# Changing a nanobody against a Linum S-protein homolog

Target, an S-protein homolog from Linum: MAAVHKNLLPAVVLATALIVMAHPSTQKTIQITNKLSSKILIVHCGCQHVDLGGRTVEIDANYEWSFVPDTFGWSVFRCNLTVEDKRLSLVTFDKAKYHKELNFNYWVVYDDGVYGTDSIGIGERFIGGWK

Starting nanobody binder (both chains are numbered sequentially): QVQLQESGGGLVQAGGSLRLSCTTSGLTNLNYVLSWFRQAPGEEREFVGAIASSNGRTDYADSVKGRFTISRDNAKNTFYLQMNSLKTEDTAVYYCAALVIRTSGSIVLSAYWGQGTQVTVSS

This is the structural model for those sequences.
Amino acid sequence: MAAVHKNLLPAVVLATALIVMAHPSTQKTIQITNKLSSKILIVHCGCQHVDLGGRTVEIDANYEWSFVPDTFGWSVFRCNLTVEDKRLSLVTFDKAKYHKELNFNYWVVYDDGVYGTDSIGIGERFIGGWK
Amino acid sequence: QVQLQESGGGLVQAGGSLRLSCTTSGLTNLNYVLSWFRQAPGEEREFVGAIASSNGRTDYADSVKGRFTISRDNAKNTFYLQMNSLKTEDTAVYYCAALVIRTSGSIVLSAYWGQGTQVTVSS
């Protein structure tokens, strides 16, 4: 059951804004959520010269990481998603597109593929299907 | 707190060799990637090479492969950039950097930089 309260958005936004405003650097969080009907998701993400490692993601669970985009010269995070013998390669962050195009923070995996959004369950856009 | 200090820069003739050191503190029991970057005047900072703490794997920029080697001495909390067959194009300020990967809960990546050391390769 989604725990999102209908009037939580302003309060959550205010609390998030206070945390961001108190921090001297802008931190970005990228999240992948498993919304498959019945399967475990395997996620393996990294960027140039950094391997975050493989992770199993249970149904309704999240995999996420945080970083400050401007501090290490990294431009692209890429994830390999695996469900049984199906796979999908996904760019989950691209510094070149971060301020100029849609660049979703949240990625949701359904049975037909992966969707992107800036908010869980709001305005999801289909990104790609299994191969 | 993570701190990095480079040393070993200087003037060297083309074809020569030089070894840079990066002394680290605050990395005990952390998962991290140690990297060398360089910046020539008027250019952007350029990746040189990296070594991962977890498995010791190295990776290098194409422009330095076969000439530069990264190594580590864990007892001294120091990692090195051995630069051989130096070219005038290798002239730059060299920076040591650490990317710390924290996984207790959400994964958080934090970058730490040294102050840089000048390498000048004369013809």

All structures and outcomes here are computed predictions, unverified by measurement.

## CDR3 along the target's strand

Q: True or false: the binder mutant I107L+L109Y and the starting design are predicted to bind about equally.

A: False; the mutant is predicted to bind worse. In the starting CDR3, Ile107 packs against target Tyr63 and Trp65, and Leu109 against target Leu52, Phe67 and Phe77. Their backbones hydrogen-bond to the target strand carrying Glu64 and Ser66. The mutant cannot be placed reliably. Tyrosine may be too bulky or polar for this hydrophobic patch, though either change could be responsible.

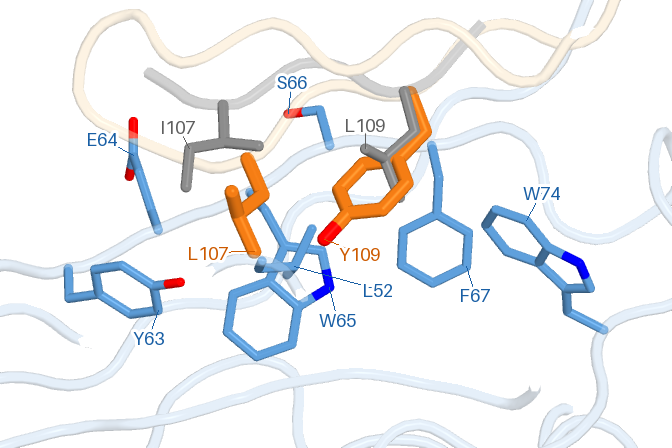
I107L+L109Y overlaid on the earlier pose near target Tyr63, Trp65 and Phe67, with old side chains gray, new ones orange and target residues blue. In every panel, a dashed line is a polar contact in that particular model; the text counts only contacts that most of the models share.

Q: Is the predicted effect of L109S+A111M on affinity enhancing, neutral or detrimental?

A: Detrimental, so the starting design stays. The mutant's position is uncertain. Small, polar serine probably gives up Leu109's hydrophobic packing, while methionine adds bulk where binder Ala111 only grazes target Thr71 and Phe72.

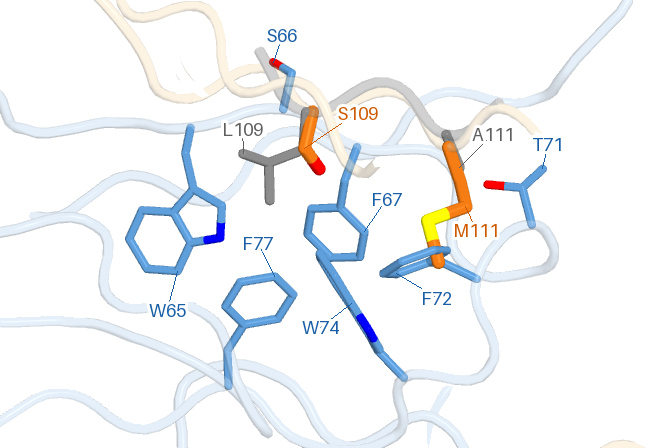
L109S+A111M overlaid on the earlier pose near target Phe67, Thr71, Phe72 and Phe77.

## CDR3 around target Phe72, Trp74 and Arg55

Q: Is complex formation predicted to be favored or disfavored by L99A+V108T?

A: Favored, and this becomes the best design so far. Binder Leu99 touches the target loop residues Val50, Phe72 and Trp74, whereas alanine keeps only the two aromatics. Binder Val108 skims target Gln27 and Ser66, and threonine only Ser66. A smaller residue 99 may let the rings settle closer, but the two changes are not tested separately.

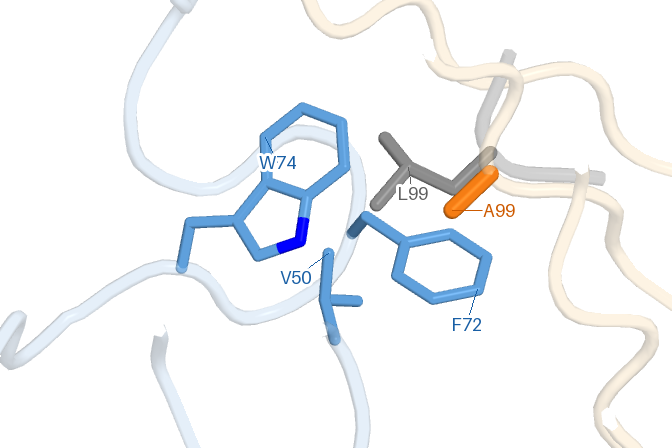
L99A beside target Val50, Phe72 and Trp74.

Q: Would T103D+S110E hurt the binder's modelled grip?

A: No, it is predicted to improve it, and both changes carry forward. Binder Thr103 makes a backbone hydrogen bond to target Arg55, while aspartate forms a salt bridge with that positive side chain. Charge pairing is the likelier explanation, since binder residue 110 only brushes target Trp74 as either serine or glutamate.

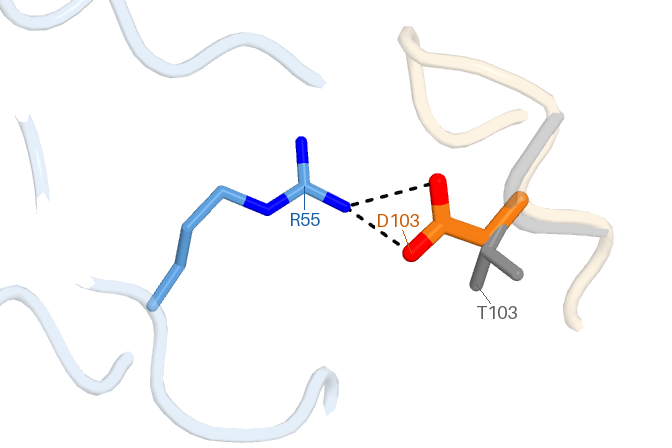
T103D beside target Arg55.

Q: If the best design so far acquires A99L+D103E, which way does predicted binding move?

A: Downward, most likely. Binder Glu103 keeps the salt bridge, and Leu99 regains target Val50. Elsewhere, binder Ala97 loses target Phe72, binder Ile107 loses target Leu52, and binder Ser106 loses its hydrogen bond to target Glu64. The longer side chains may hold their neighbors away from the surface.

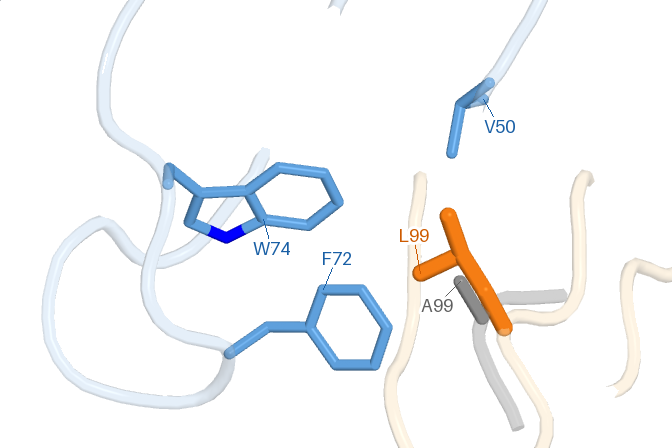
A99L beside target Val50, Phe72 and Trp74.

## The target's hydrophobic surfaces

Q: How does V33I+L109R compare with the best design so far in predicted affinity?

A: It falls far short. Before the changes, CDR1's Val33 rests on target Val50, and binder Leu109 sits among target Leu52, Phe67, Trp74 and Phe77. No dependable arrangement emerges for the mutant. Burying arginine's charge among these residues is plausibly costlier than lengthening valine by one carbon.

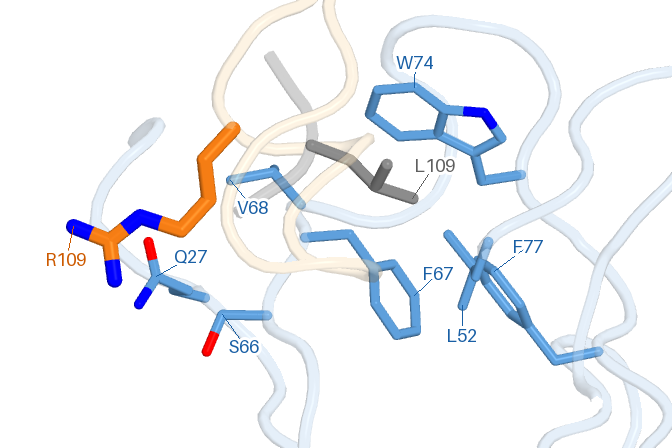
L109R overlaid on the earlier pose near target Leu52, Phe67, Trp74 and Phe77.

Q: True or false: G105D+L109V leaves predicted binding about equal to that of the best design so far.

A: False; predicted binding is far worse. Binder Gly105 makes a backbone hydrogen bond to target Arg55, but the mutant's contacts cannot be trusted. Despite its complementary charge, aspartate may restrict a loop shape that glycine allows, and valine may be too short to fill Leu109's place.

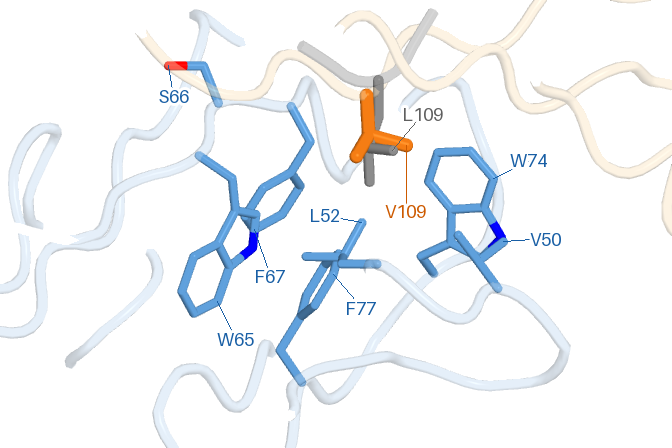
L109V among target Leu52, Phe67, Trp74 and Phe77.

Q: Classify the computed effect of A99L+D103T on affinity: enhancing, neutral or detrimental?

A: Detrimental. Binder residue 103 trades its salt bridge with target Arg55 for a backbone hydrogen bond. Binder Leu99 again reaches target Val50, while binder Ser35, Phe37 and Ala97 all lose target Phe72. Both the lost charge pair and looser packing around that ring may contribute.

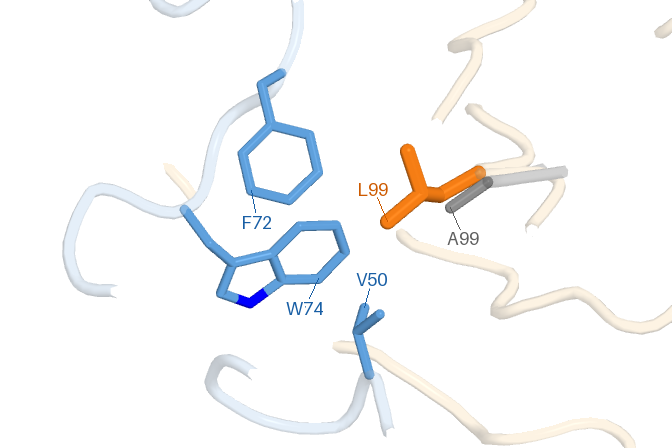
A99L with target Val50, Phe72 and Trp74.

Q: Is A99L+E110K expected to favor or disfavor complex formation?

A: It is expected to disfavor it strongly. Binder Leu99 gains target Val50 and keeps Trp74, but loses Phe72. Binder Glu110 lightly touches target Trp74, whereas lysine finds no lasting partner. Leucine again appears unhelpful, and the charge reversal may matter, but the contacts do not explain so large a drop.

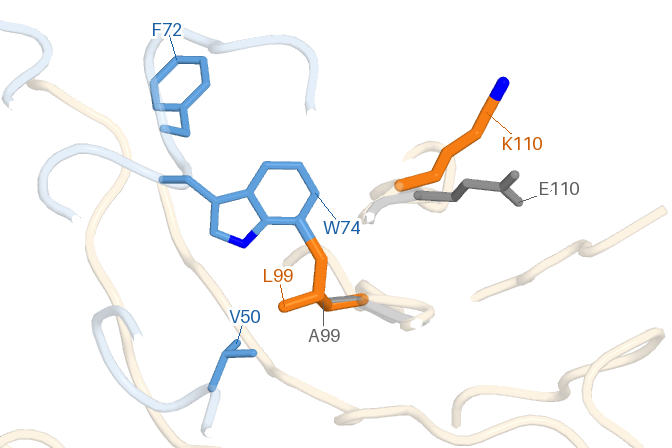
A99L+E110K near target Val50, Phe72 and Trp74.

Q: Would A97G+L109F hurt the binder's predicted hold on the target?

A: Yes, it is predicted to weaken it greatly. Glycine removes the methyl group that binder Ala97 sets against target Phe72, and phenylalanine puts a broad, rigid ring in Leu109's place. Lost packing and crowding are both plausible, though the mutant yields no reliable complex to inspect.

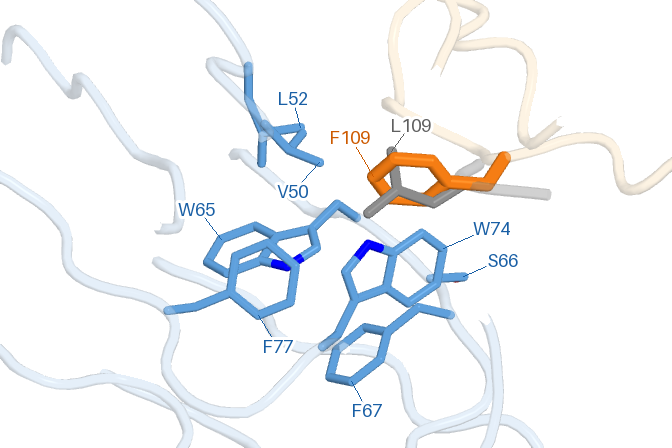
L109F among target Leu52, Phe67, Trp74 and Phe77.

## The CDRs around the target's His49 to Gly53 loop and nearby strands

Q: Suppose the best design so far takes on N31R+R57K. Where does modelled binding go?

A: Upward, most likely, and both changes are kept. In CDR1, Asn31 has no stable target contact, but arginine hydrogen-bonds to the backbone of target Leu52. Its long reach and hydrogen-bond donors probably account for the gain, since CDR2's residue 57 makes no persistent contact in either form.

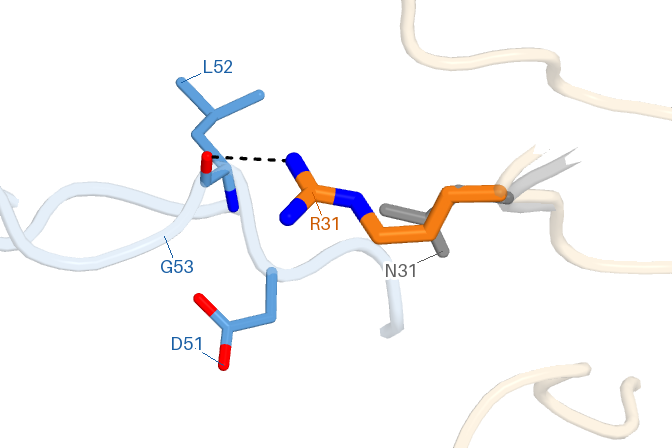
N31R beside target Asp51, Leu52 and Gly53.

Q: How does the expected affinity of G105Y+L109Y compare with that of the best design so far?

A: It falls far below. The mutant cannot be positioned with confidence. One tyrosine may distort the loop where binder Gly105 bonds to target Arg55, and the other may overfill the hydrophobic site of binder Leu109.

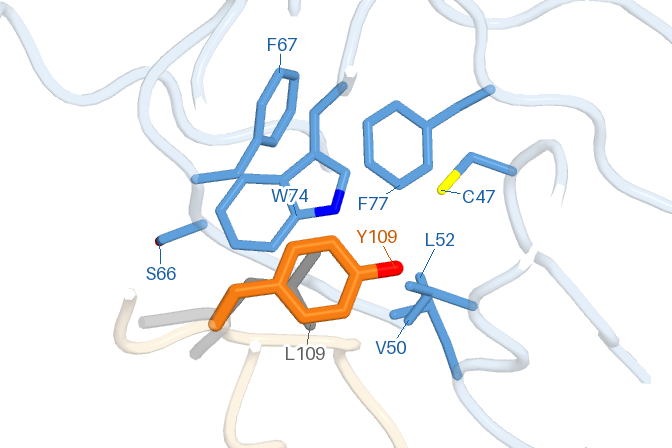
L109Y overlaid on the earlier pose near target Leu52, Phe67, Trp74 and Phe77.

Q: True or false: V33F+I107K and the best design so far have about equal predicted affinity.

A: False; the mutant is predicted to bind far worse. Binder Lys107 keeps isoleucine's backbone bonds and its packing with target Tyr63 and Trp65, but loses target Leu52 and brings positive charge near target Arg55. Binder Ser106 also loses its bond to target Glu64. Repulsion is a likely cause, although binder Phe33, now touching target Asp51 as well as Val50, may contribute.

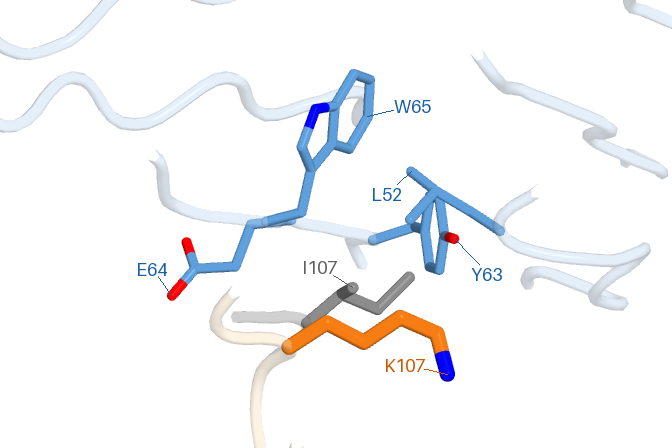
I107K near target Leu52, Tyr63, Glu64 and Trp65, with the old binder overlaid on the new pose.

Q: Is V33T+A52V enhancing, neutral or detrimental for computed affinity?

A: Neutral, and the changes are not kept. Binder residue 33 leaves target Val50 to lie against His49 and hydrogen-bond to its backbone. In CDR2, Val52 grazes that histidine where alanine has no steady contact, and Asp59 gains packing against it. Binder Leu109 picks up target Val50. The rearranged contacts seem to balance out.

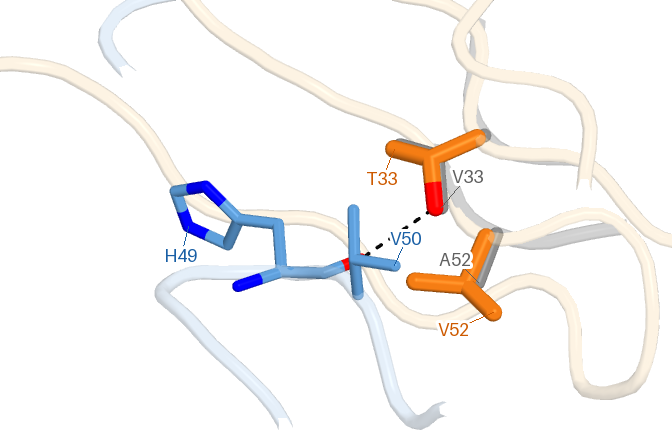
V33T+A52V near target His49 and Val50, with the old binder overlaid on the new pose.

Q: Is modelled complex formation favored or disfavored by L109F+E110D?

A: Disfavored. Binder Phe109 keeps target Phe67 and Trp74 but loses Leu52, Phe77 and the backbone bond to Ser66. Binder Asp110 lacks glutamate's light touch on target Trp74. The whole binder shifts: its framework Phe37 gains target Thr71, and its Phe47 moves from target His49 to Phe72 and Gly73. Its Arg31 loses the bond to target Leu52, and its Ala99 loses target Trp74. This suggests that the ring cannot sit where leucine does.

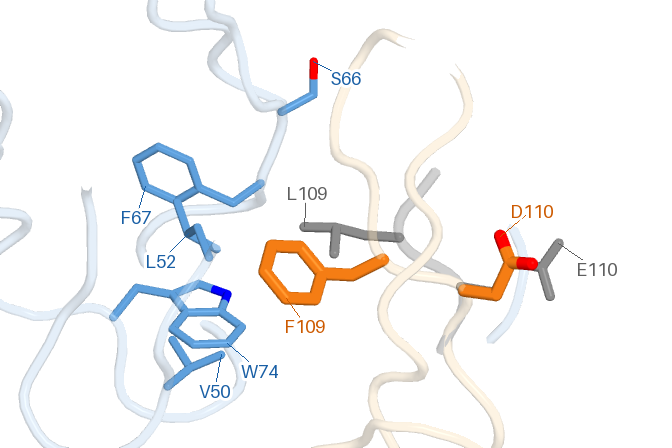
L109F+E110D near target Leu52, Ser66, Phe67 and Trp74, with the old binder overlaid on the new pose.

## The whole interface

The best design overall carries N31R+R57K+L99A+T103D+V108T+S110E. It is predicted to bind far better than the start, with moderate confidence in the interface.

Final sequence: QVQLQESGGGLVQAGGSLRLSCTTSGLTNLRYVLSWFRQAPGEEREFVGAIASSNGKTDYADSVKGRFTISRDNAKNTFYLQMNSLKTEDTAVYYCAAAVIRDSGSITLEAYWGQGTQVTVSS

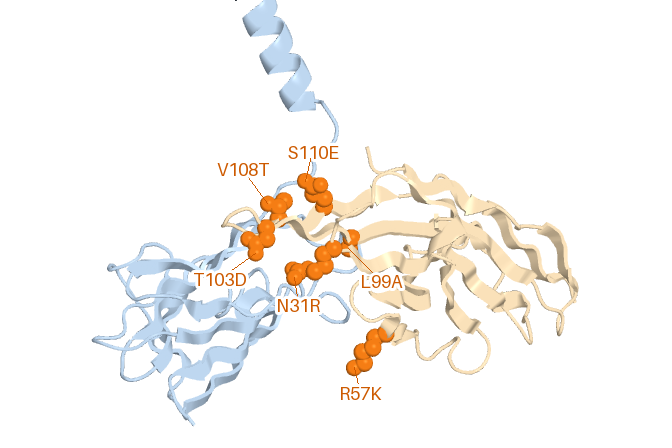
The final complex, with the target pale blue, the binder pale orange and side chains that differ from the start as orange spheres.

The predictions favor a CDR3 that pairs its backbone with target Glu64 and Ser66 and lays Ile107 and Leu109 on the neighboring hydrophobic residues. Every mutant replacing Leu109 fares worse, although each also carries a second change. Small binder residues at 97 and 99 appear to leave room for target Phe72 against framework Phe37 and Trp113. Among polar contacts, the favored binder offers Asp103 and the Gly105 backbone to target Arg55, and Arg31 to the backbone of target Leu52.

The predictions argue against leucine at binder position 99, lysine at 107 or 110, aspartate or tyrosine at 105, and smaller, charged or aromatic side chains at 109.